# Recognition of a Vibrio gazogenes sulfur carrier protein by a minibinder

Target, a sulfur carrier protein from Vibrio gazogenes: MEKISLVPSVVMMIAMTREDEMNIQIMLNEAVYTFPAGITLAQVISQLHLPEQGCVFALNEQVMTKSRWSQVMLNDGDQISLFQVIAGG

Starting binder, 89 residues: ELRRLARNRSEAAFGILDRAEQGMSEEEVREYIRRARRIIAGLRRAAEEEEDPEERRNYALARQQGLERVEILRLILRQVRRAERRQNQ

This is the structural model for those sequences.
Amino acid sequence: MEKISLVPSVVMMIAMTREDEMNIQIMLNEAVYTFPAGITLAQVISQLHLPEQGCVFALNEQVMTKSRWSQVMLNDGDQISLFQVIAGG
Amino acid sequence: ELRRLARNRSEAAFGILDRAEQGMSEEEVREYIRRARRIIAGLRRAAEEEEDPEERRNYALARQQGLERVEILRLILRQVRRAERRQNQ
Repeated sequence: MEKISLVPSVVMMIAMTREDEMNIQIMLNEAVYTFPAGITLAQVISQLHLPEQGCVFALNEQVMTKSRWSQVMLNDGDQISLFQVIAGG
Repeated sequence: ELRRLARNRSEAAFGILDRAEQGMSEEEVREYIRRARRIIAGLRRAAEEEEDPEERRNYALARQQGLERVEILRLILRQVRRAERRQNQ
């Protein structure tokens, strides 16, 4: 009889979820978002579908100039302030 | 009235107002003001240092929004202090 077990399958699923759950939580304007570890500010902007024109960001009270967006990796617990300086609509 | 002002100014000010309606201490409001003022100072420096005229304008506009957020927070602070005075009578 080959080894057949539902328990190992569930354990593997849970273990894989925990191994792949290298996620961080960030706060954007008092709302919490979850992203994979290693994500950059530029990637967050893309995933949230924010326009690159007319937005200014501060990370932990530091203004992040546009040239830094792709260079700054976020950490768990980071706080982002967003300024949309072009009326969206 | 504060909700109307916040909605007309920015999503971030609107989020702070929602947080305040759930209950904020005087110290919590003062900390938000300190954070906003640090960001405002950073926006001024970013505008002074930025060579791209469009990004300079974005930082200046964002600074104006930050100043408006401080004004809303100061109104919230007055309401919180008023409530504390009633408790201490």

The site on the target comprised strand residues A31, V56, A58 and S81 to Q84, loop residues N29, E30, G54, E61, V63, T65, Q79 and V85, and the helical K66. The binder met it with helices 2, 3 and 4. All structures and binding effects described here were computed, not measured.

Each mutant was made from the best design so far, called the template, and compared with it. Every change refers to the binder.

## 1. Y32W

Consider Y32W in helix 3. Relative to the template, predicted affinity was neither raised nor lowered. The tyrosine had packed against target E30 and hydrogen-bonded to it, while tryptophan kept only the packing. Elsewhere, binder R35 gained a hydrogen bond to target Q79, and binder L43 reached target F83. The tyrosine's bond was apparently dispensable or compensated, and the change was not kept.

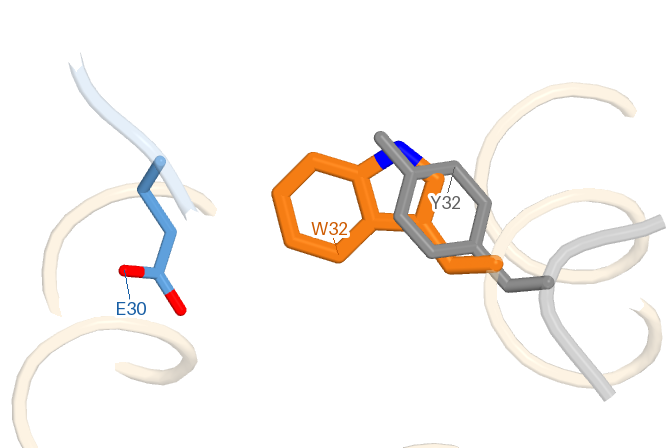
Y32W beside target E30, with the old side chain gray, the new one orange and target residues blue. Here and below, any dashes link polar atoms that lie close in one sampled model; the text goes by what most predictions agree on, which may be fewer bonds.

## 2. A62S

With the template as the baseline, A62S greatly lowered predicted affinity. This helix 4 alanine had rested on target V56 and F83, whereas serine only grazed target V56 and V85. The binder shifted, and its Q65 lost a hydrogen bond to the backbone of target Q84. A hydroxyl is costly to bury without a partner, which probably made serine a poor fit for this nonpolar surface.

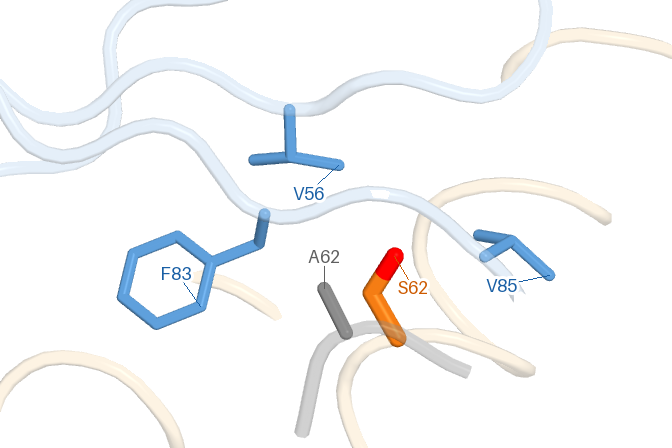
A62S with target V56, F83 and V85.

## 3. A12S, R35E, R38S and L43R

The form carrying A12S, R35E, R38S and L43R was predicted to grip the target far less tightly, and no reliable complex emerged. In the template, A12 had touched target N29, both arginines had formed salt bridges with target E61, and L43 had lain against target V63. The mutant put an acid where a base had faced E61 and a charge where leucine had faced a hydrophobic residue. Either could have been damaging, but the four effects could not be separated.

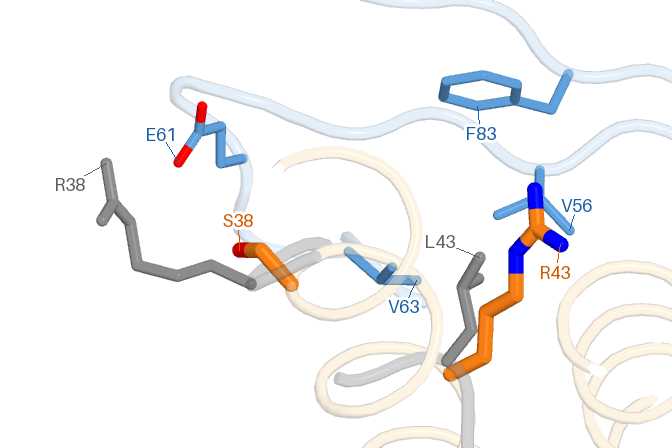
L43R and R38S with target V56, E61, V63 and F83.

## 4. G15L and E54V

With G15L and E54V, the binder appeared in the model to bind more tightly. Glycine 15 in helix 2 had scarcely reached target N29, and leucine packed against it. In helix 4, E54 had brushed target Q53, while valine made no lasting contact. Binder R35 also gained a hydrogen bond to target Q79. Leucine offers more surface than glycine and favors a helix, making it a plausible contributor, although this pair did not isolate it. Both changes entered the template.

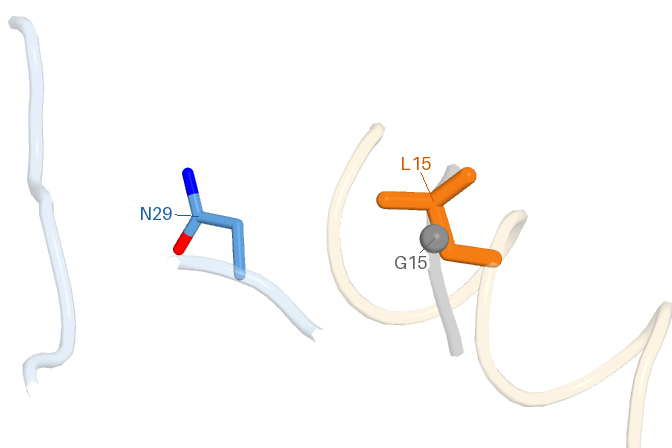
G15L beside target N29.

## 5. L15D and R38Y

In predicted binding, L15D with R38Y made the binder far inferior to the template. Aspartate gave up the leucine's contact with target N29. Tyrosine lay against target E61 but could not reproduce the arginine's salt bridge. Binder R34 took up a bridge to that glutamate, yet binder Y32 lost its packing on target E30, and binder A62 left target F83. A substitute ion pair was evidently not enough to offset the combined losses.

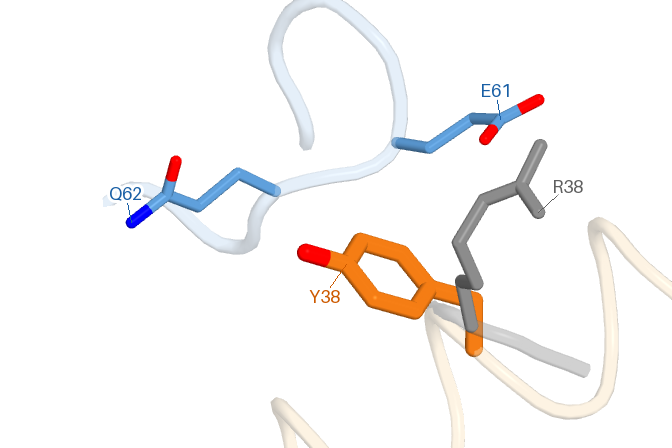
R38Y with target E61 and Q62.

## 6. E49R

Consider E49R in helix 3. Computed affinity stayed about level with that of the template. Neither glutamate nor arginine made a persistent contact with the target, which probably explains why even a reversal of charge mattered so little. The template kept E49.

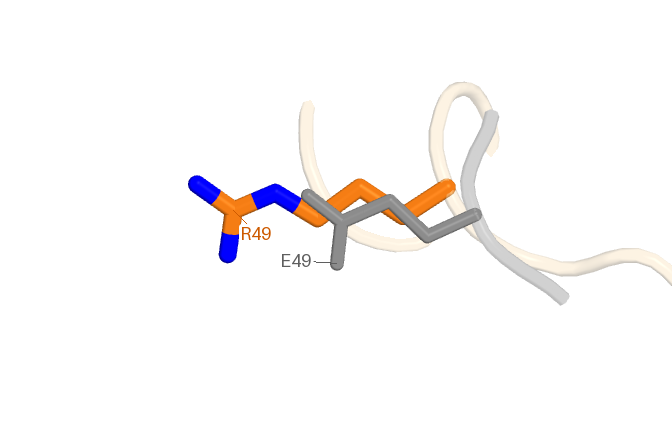
E49R, with no target residue near enough to be drawn.

## 7. A12V

Against the template baseline, A12V raised predicted affinity. By this stage the helix 2 alanine no longer held a steady contact with the target. Valine packed against target N29, and binder R38 added packing against target E61. Two extra methyl groups seem to have spanned a small gap, showing how a nonpolar side chain can make use of a polar neighbor's surface. V12 was carried forward.

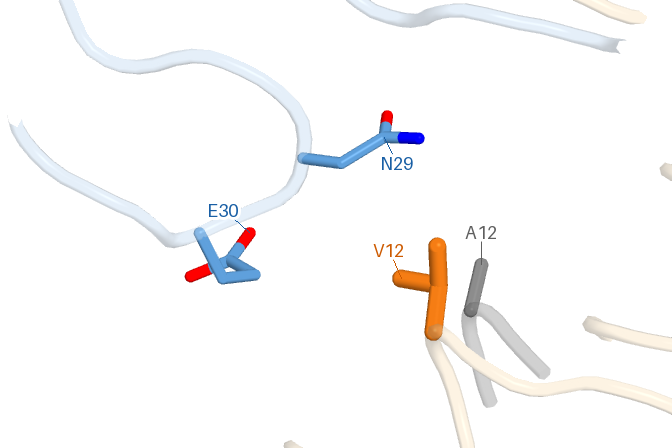
A12V with target N29 and E30.

## 8. V12I, L15G, Y32L and Q65N

The V12I, L15G, Y32L and Q65N form was modelled as gripping far less tightly, with no dependable placement on the target. The first three changes altered residues facing target N29 and E30, including the tyrosine that hydrogen-bonded to E30. The fourth shortened the helix 4 glutamine that had reached the backbone of target Q84. Asparagine retains the amide but may have lacked the reach. With two regions disturbed together, no one change could be blamed.

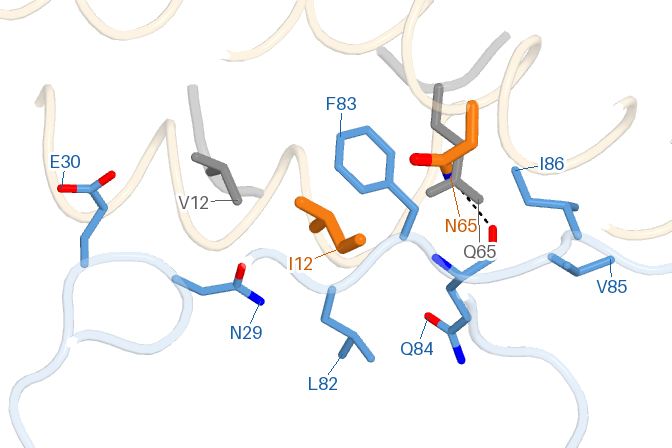
Q65N and V12I with target N29, E30 and L82 to I86.

## 9. G66L

With G66L, the binder appeared to bind much less tightly in the prediction. This helix 4 glycine had made only glancing contact with target F83. Leucine packed on the ring, but the binder moved: its V12 left target N29 for target I86, and its Y32 lost hold of target E30. Leucine was probably too large for the space, so that a local contact came at the expense of the wider fit.

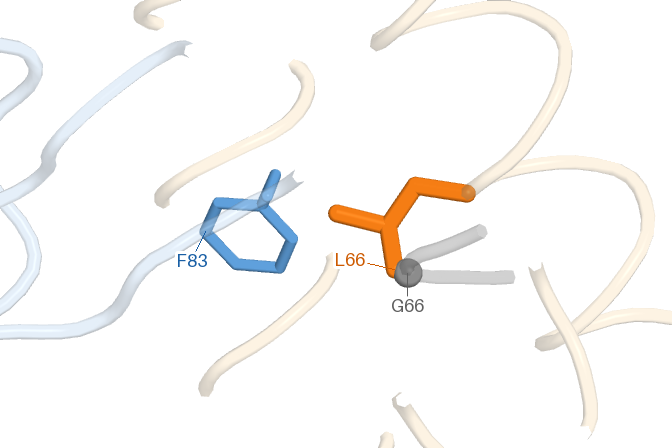
G66L beside target F83.

## 10. L43I and R69N

For target binding, L43I with R69N was predicted to be far inferior to the template, and the complex could not be modelled with confidence. L43 in helix 3 had covered target V63 and F83, and R69 in helix 4 had also lain against F83. Isoleucine branches closer to the backbone than leucine, and asparagine lacks arginine's long aliphatic stem. Either change may have spoiled the fit around the ring.

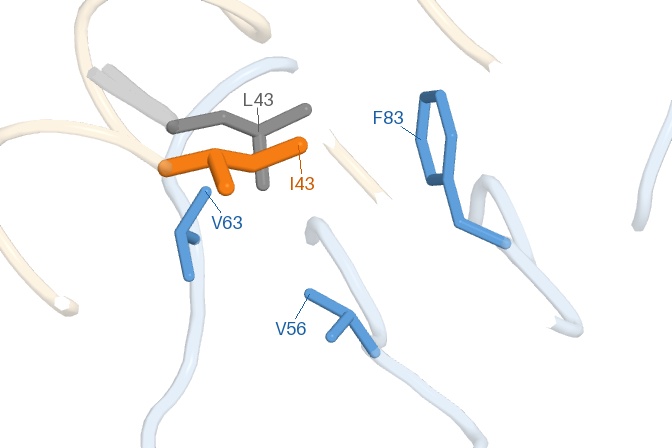
L43I with target V56, V63 and F83.

## 11. L15G

Consider L15G on its own. Relative to the template, predicted affinity was lowered. With V12 present, the leucine touched target N29 only lightly, and glycine made no steady contact. Farther away, binder R38 stopped packing on target E61, and binder L43 on target F83. Leucine thus mattered more than its slight contact suggested, perhaps because it steadied helix 2 and the seating of the binder.

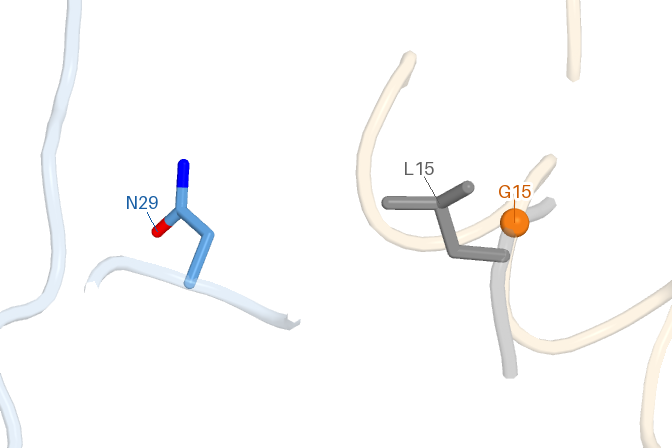
L15G beside target N29.

## 12. L15G and E31V

With the template as the baseline, L15G plus E31V lowered computed affinity. Glycine again lost the light touch on target N29. Binder E31 in helix 3 had sat near the like-charged target E61, and valine removed that charge without making a contact of its own. Any relief of repulsion was insufficient to make up for the glycine, and the template kept both original residues.

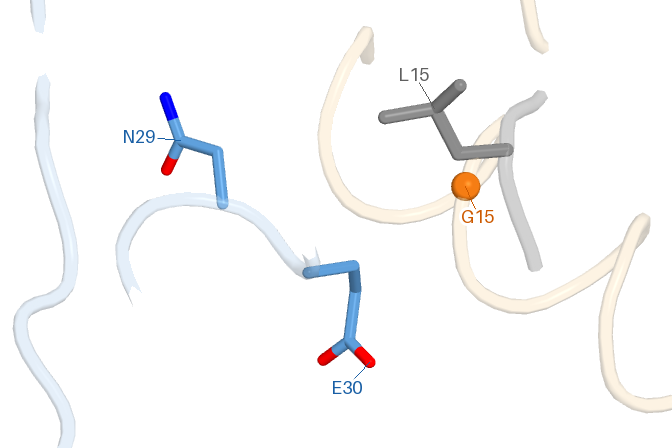
L15G with target N29 and E30.

## 13. R35K, N58Y, Y59T and G66F

The form with R35K, N58Y, Y59T and G66F had a far weaker predicted grip and no trustworthy bound arrangement. R35 had packed on target E61 and hydrogen-bonded to target Q79. In helix 4, N58 had met target V85, Y59 had covered target V56 and V63, and G66 had just reached target F83. Phenylalanine may have crowded position 66 as leucine seemed to, but the loss of the broad Y59 ring or either other change could also have contributed.

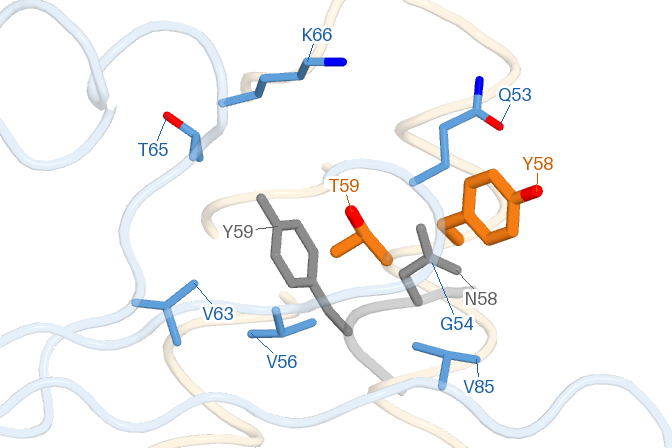
N58Y and Y59T with target Q53, G54, V56, V63, T65, K66 and V85.

## 14. R19H and Y32G

With R19H and Y32G, the binder appeared far weaker in the computation, which found no convincing pose. R19 in helix 2 had engaged target E30 through packing, a salt bridge and a hydrogen bond to its backbone. Y32 had held the same glutamate from helix 3. Histidine is shorter than arginine and usually uncharged, and glycine has no side chain, so the pair probably dismantled most of the hold on E30.

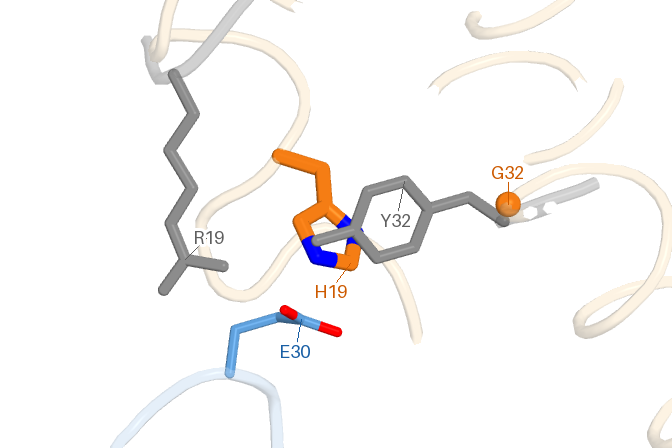
R19H and Y32G near target E30, with the mutant laid onto the template's pose.

## 15. E1D, E11P, Y32R and G66A

In predicted binding, E1D, E11P, Y32R and G66A together made the binder superior to the template. Position 1 at the terminus and position 11 in helix 2 had no steady target contact before or after. R32 replaced the tyrosine's packing and hydrogen bond with a salt bridge to target E30. A66 packed on target F83, although binder L43 lost contact with that ring.

Arginine complements the acid, and a single methyl may have filled the space that leucine overfilled. Neither was tested alone, so the gain belonged to the set, and all four changes were kept.

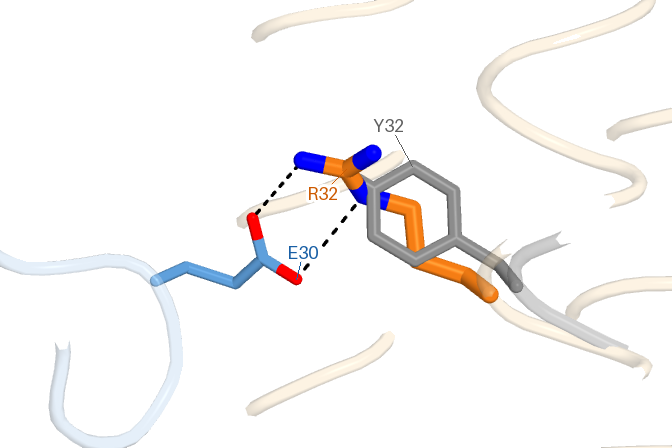
Y32R beside target E30.

## 16. I16L and R69D

Consider I16L with R69D. Predicted affinity fell below that of the template. I16 in helix 2 had packed on target E30, and R69 on target F83, but each replacement barely reached its partner. Binder R19 lost its packing and backbone hydrogen bond at target E30. Binder Q65 moved against target F83 and gave up its bond to the backbone of target Q84. Altered branching at 16 and a short acid at 69 may have loosened both regions.

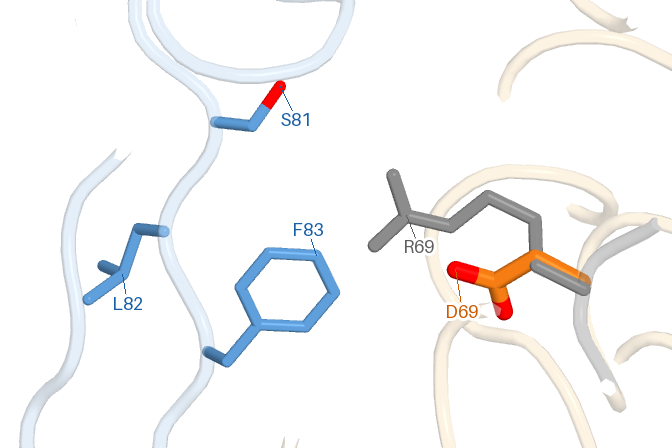
R69D with target S81, L82 and F83.

## 17. R35H, I39K, G42Y and A62Y

Measured against the template only by prediction, R35H, I39K, G42Y and A62Y sharply lowered affinity. The binder adopted a different pose. Y42, replacing a glycine that had skimmed target V63, covered target A58, E61 and F83, formerly the partners of I39, as well as target V56. K39 met target F83 and the backbone of target Q84, while H35 left target E61 and Q79 for F83. Y62 lay at target Q53 and G54, away from the alanine's place on V56 and F83. The added bulk probably prevented the original fit, and the new contacts did not compensate.

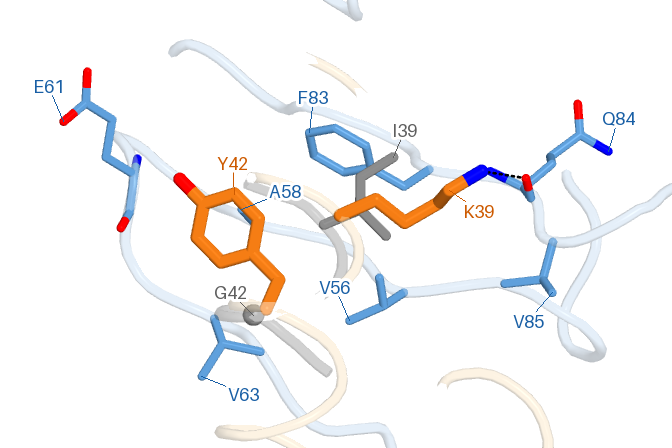
I39K and G42Y with target V56, A58, E61, V63, F83, Q84 and V85, with the old binder laid onto the new pose.

## 18. I16K and A62F

The I16K and A62F form was expected to grip the target far less tightly. Lysine lost the isoleucine's contact with target E30, despite its complementary charge. Phenylalanine spread over target G54, C55, V56 and V85 but no longer met target F83. The binder shifted, its V12 leaving target N29 and its R32 losing the salt bridge to target E30. The large ring may have displaced helix 4, although the lysine's share remained unknown.

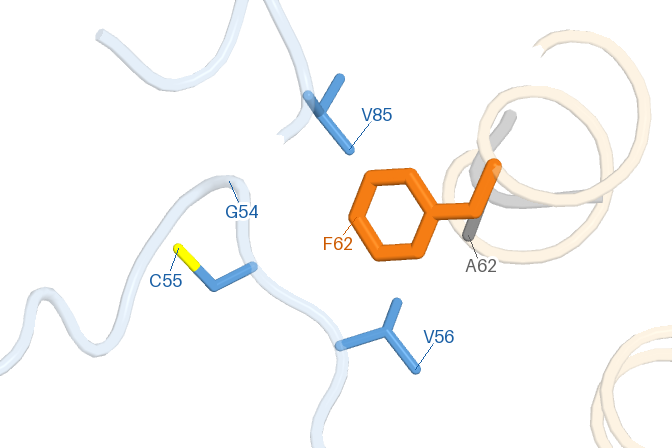
A62F with target G54, C55, V56 and V85, with the old binder laid onto the new pose.

## The resulting design

The best design was mutant 15, which carried E1D, E11P, A12V, G15L, Y32R, E54V and G66A. It was predicted to bind far better than the starting binder, through a confidently modelled interface.

Final sequence: DLRRLARNRSPVAFLILDRAEQGMSEEEVRERIRRARRIIAGLRRAAEEEEDPVERRNYALARQQALERVEILRLILRQVRRAERRQNQ

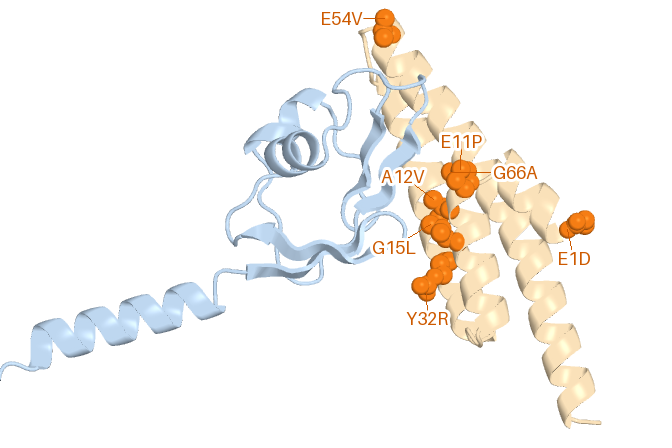
The final complex, with the target pale blue, the binder pale orange and side chains that differ from the start shown as orange spheres.

## What the target favored

The predictions favored a close, largely nonpolar fit over target V56, A58, V63, F83 and V85. Binder I39, L43 and Y59 supplied larger hydrophobic side chains, N58 and L61 covered target V85, and R69 lay against target F83. Binder positions 62 and 66 appeared to need small residues, with alanine at both in the best design. Binder Q65 added a hydrogen bond to the backbone of target Q84.

Around this patch, the favored design met the target's acids with arginines: binder R19 and R32 at target E30, and binder R35 and R38 at target E61, with R35 also reaching target Q79. Tyrosine and tryptophan had served about equally at binder position 32. Helix 2 did best with nonpolar V12, L15 and I16 beside target N29 and E30. Of these preferences, only valine at 12 and leucine at 15 were supported by single changes.

The clearest things to avoid in the binder were serine at 62, leucine at 66 and glycine at 15, each of which lowered predicted affinity alone. Combined changes also argued, less directly, against aromatic rings at 62 or 66 and against replacing the arginines at 19, 35, 38 or 69. New contacts that came with a displaced binder were consistently disfavored.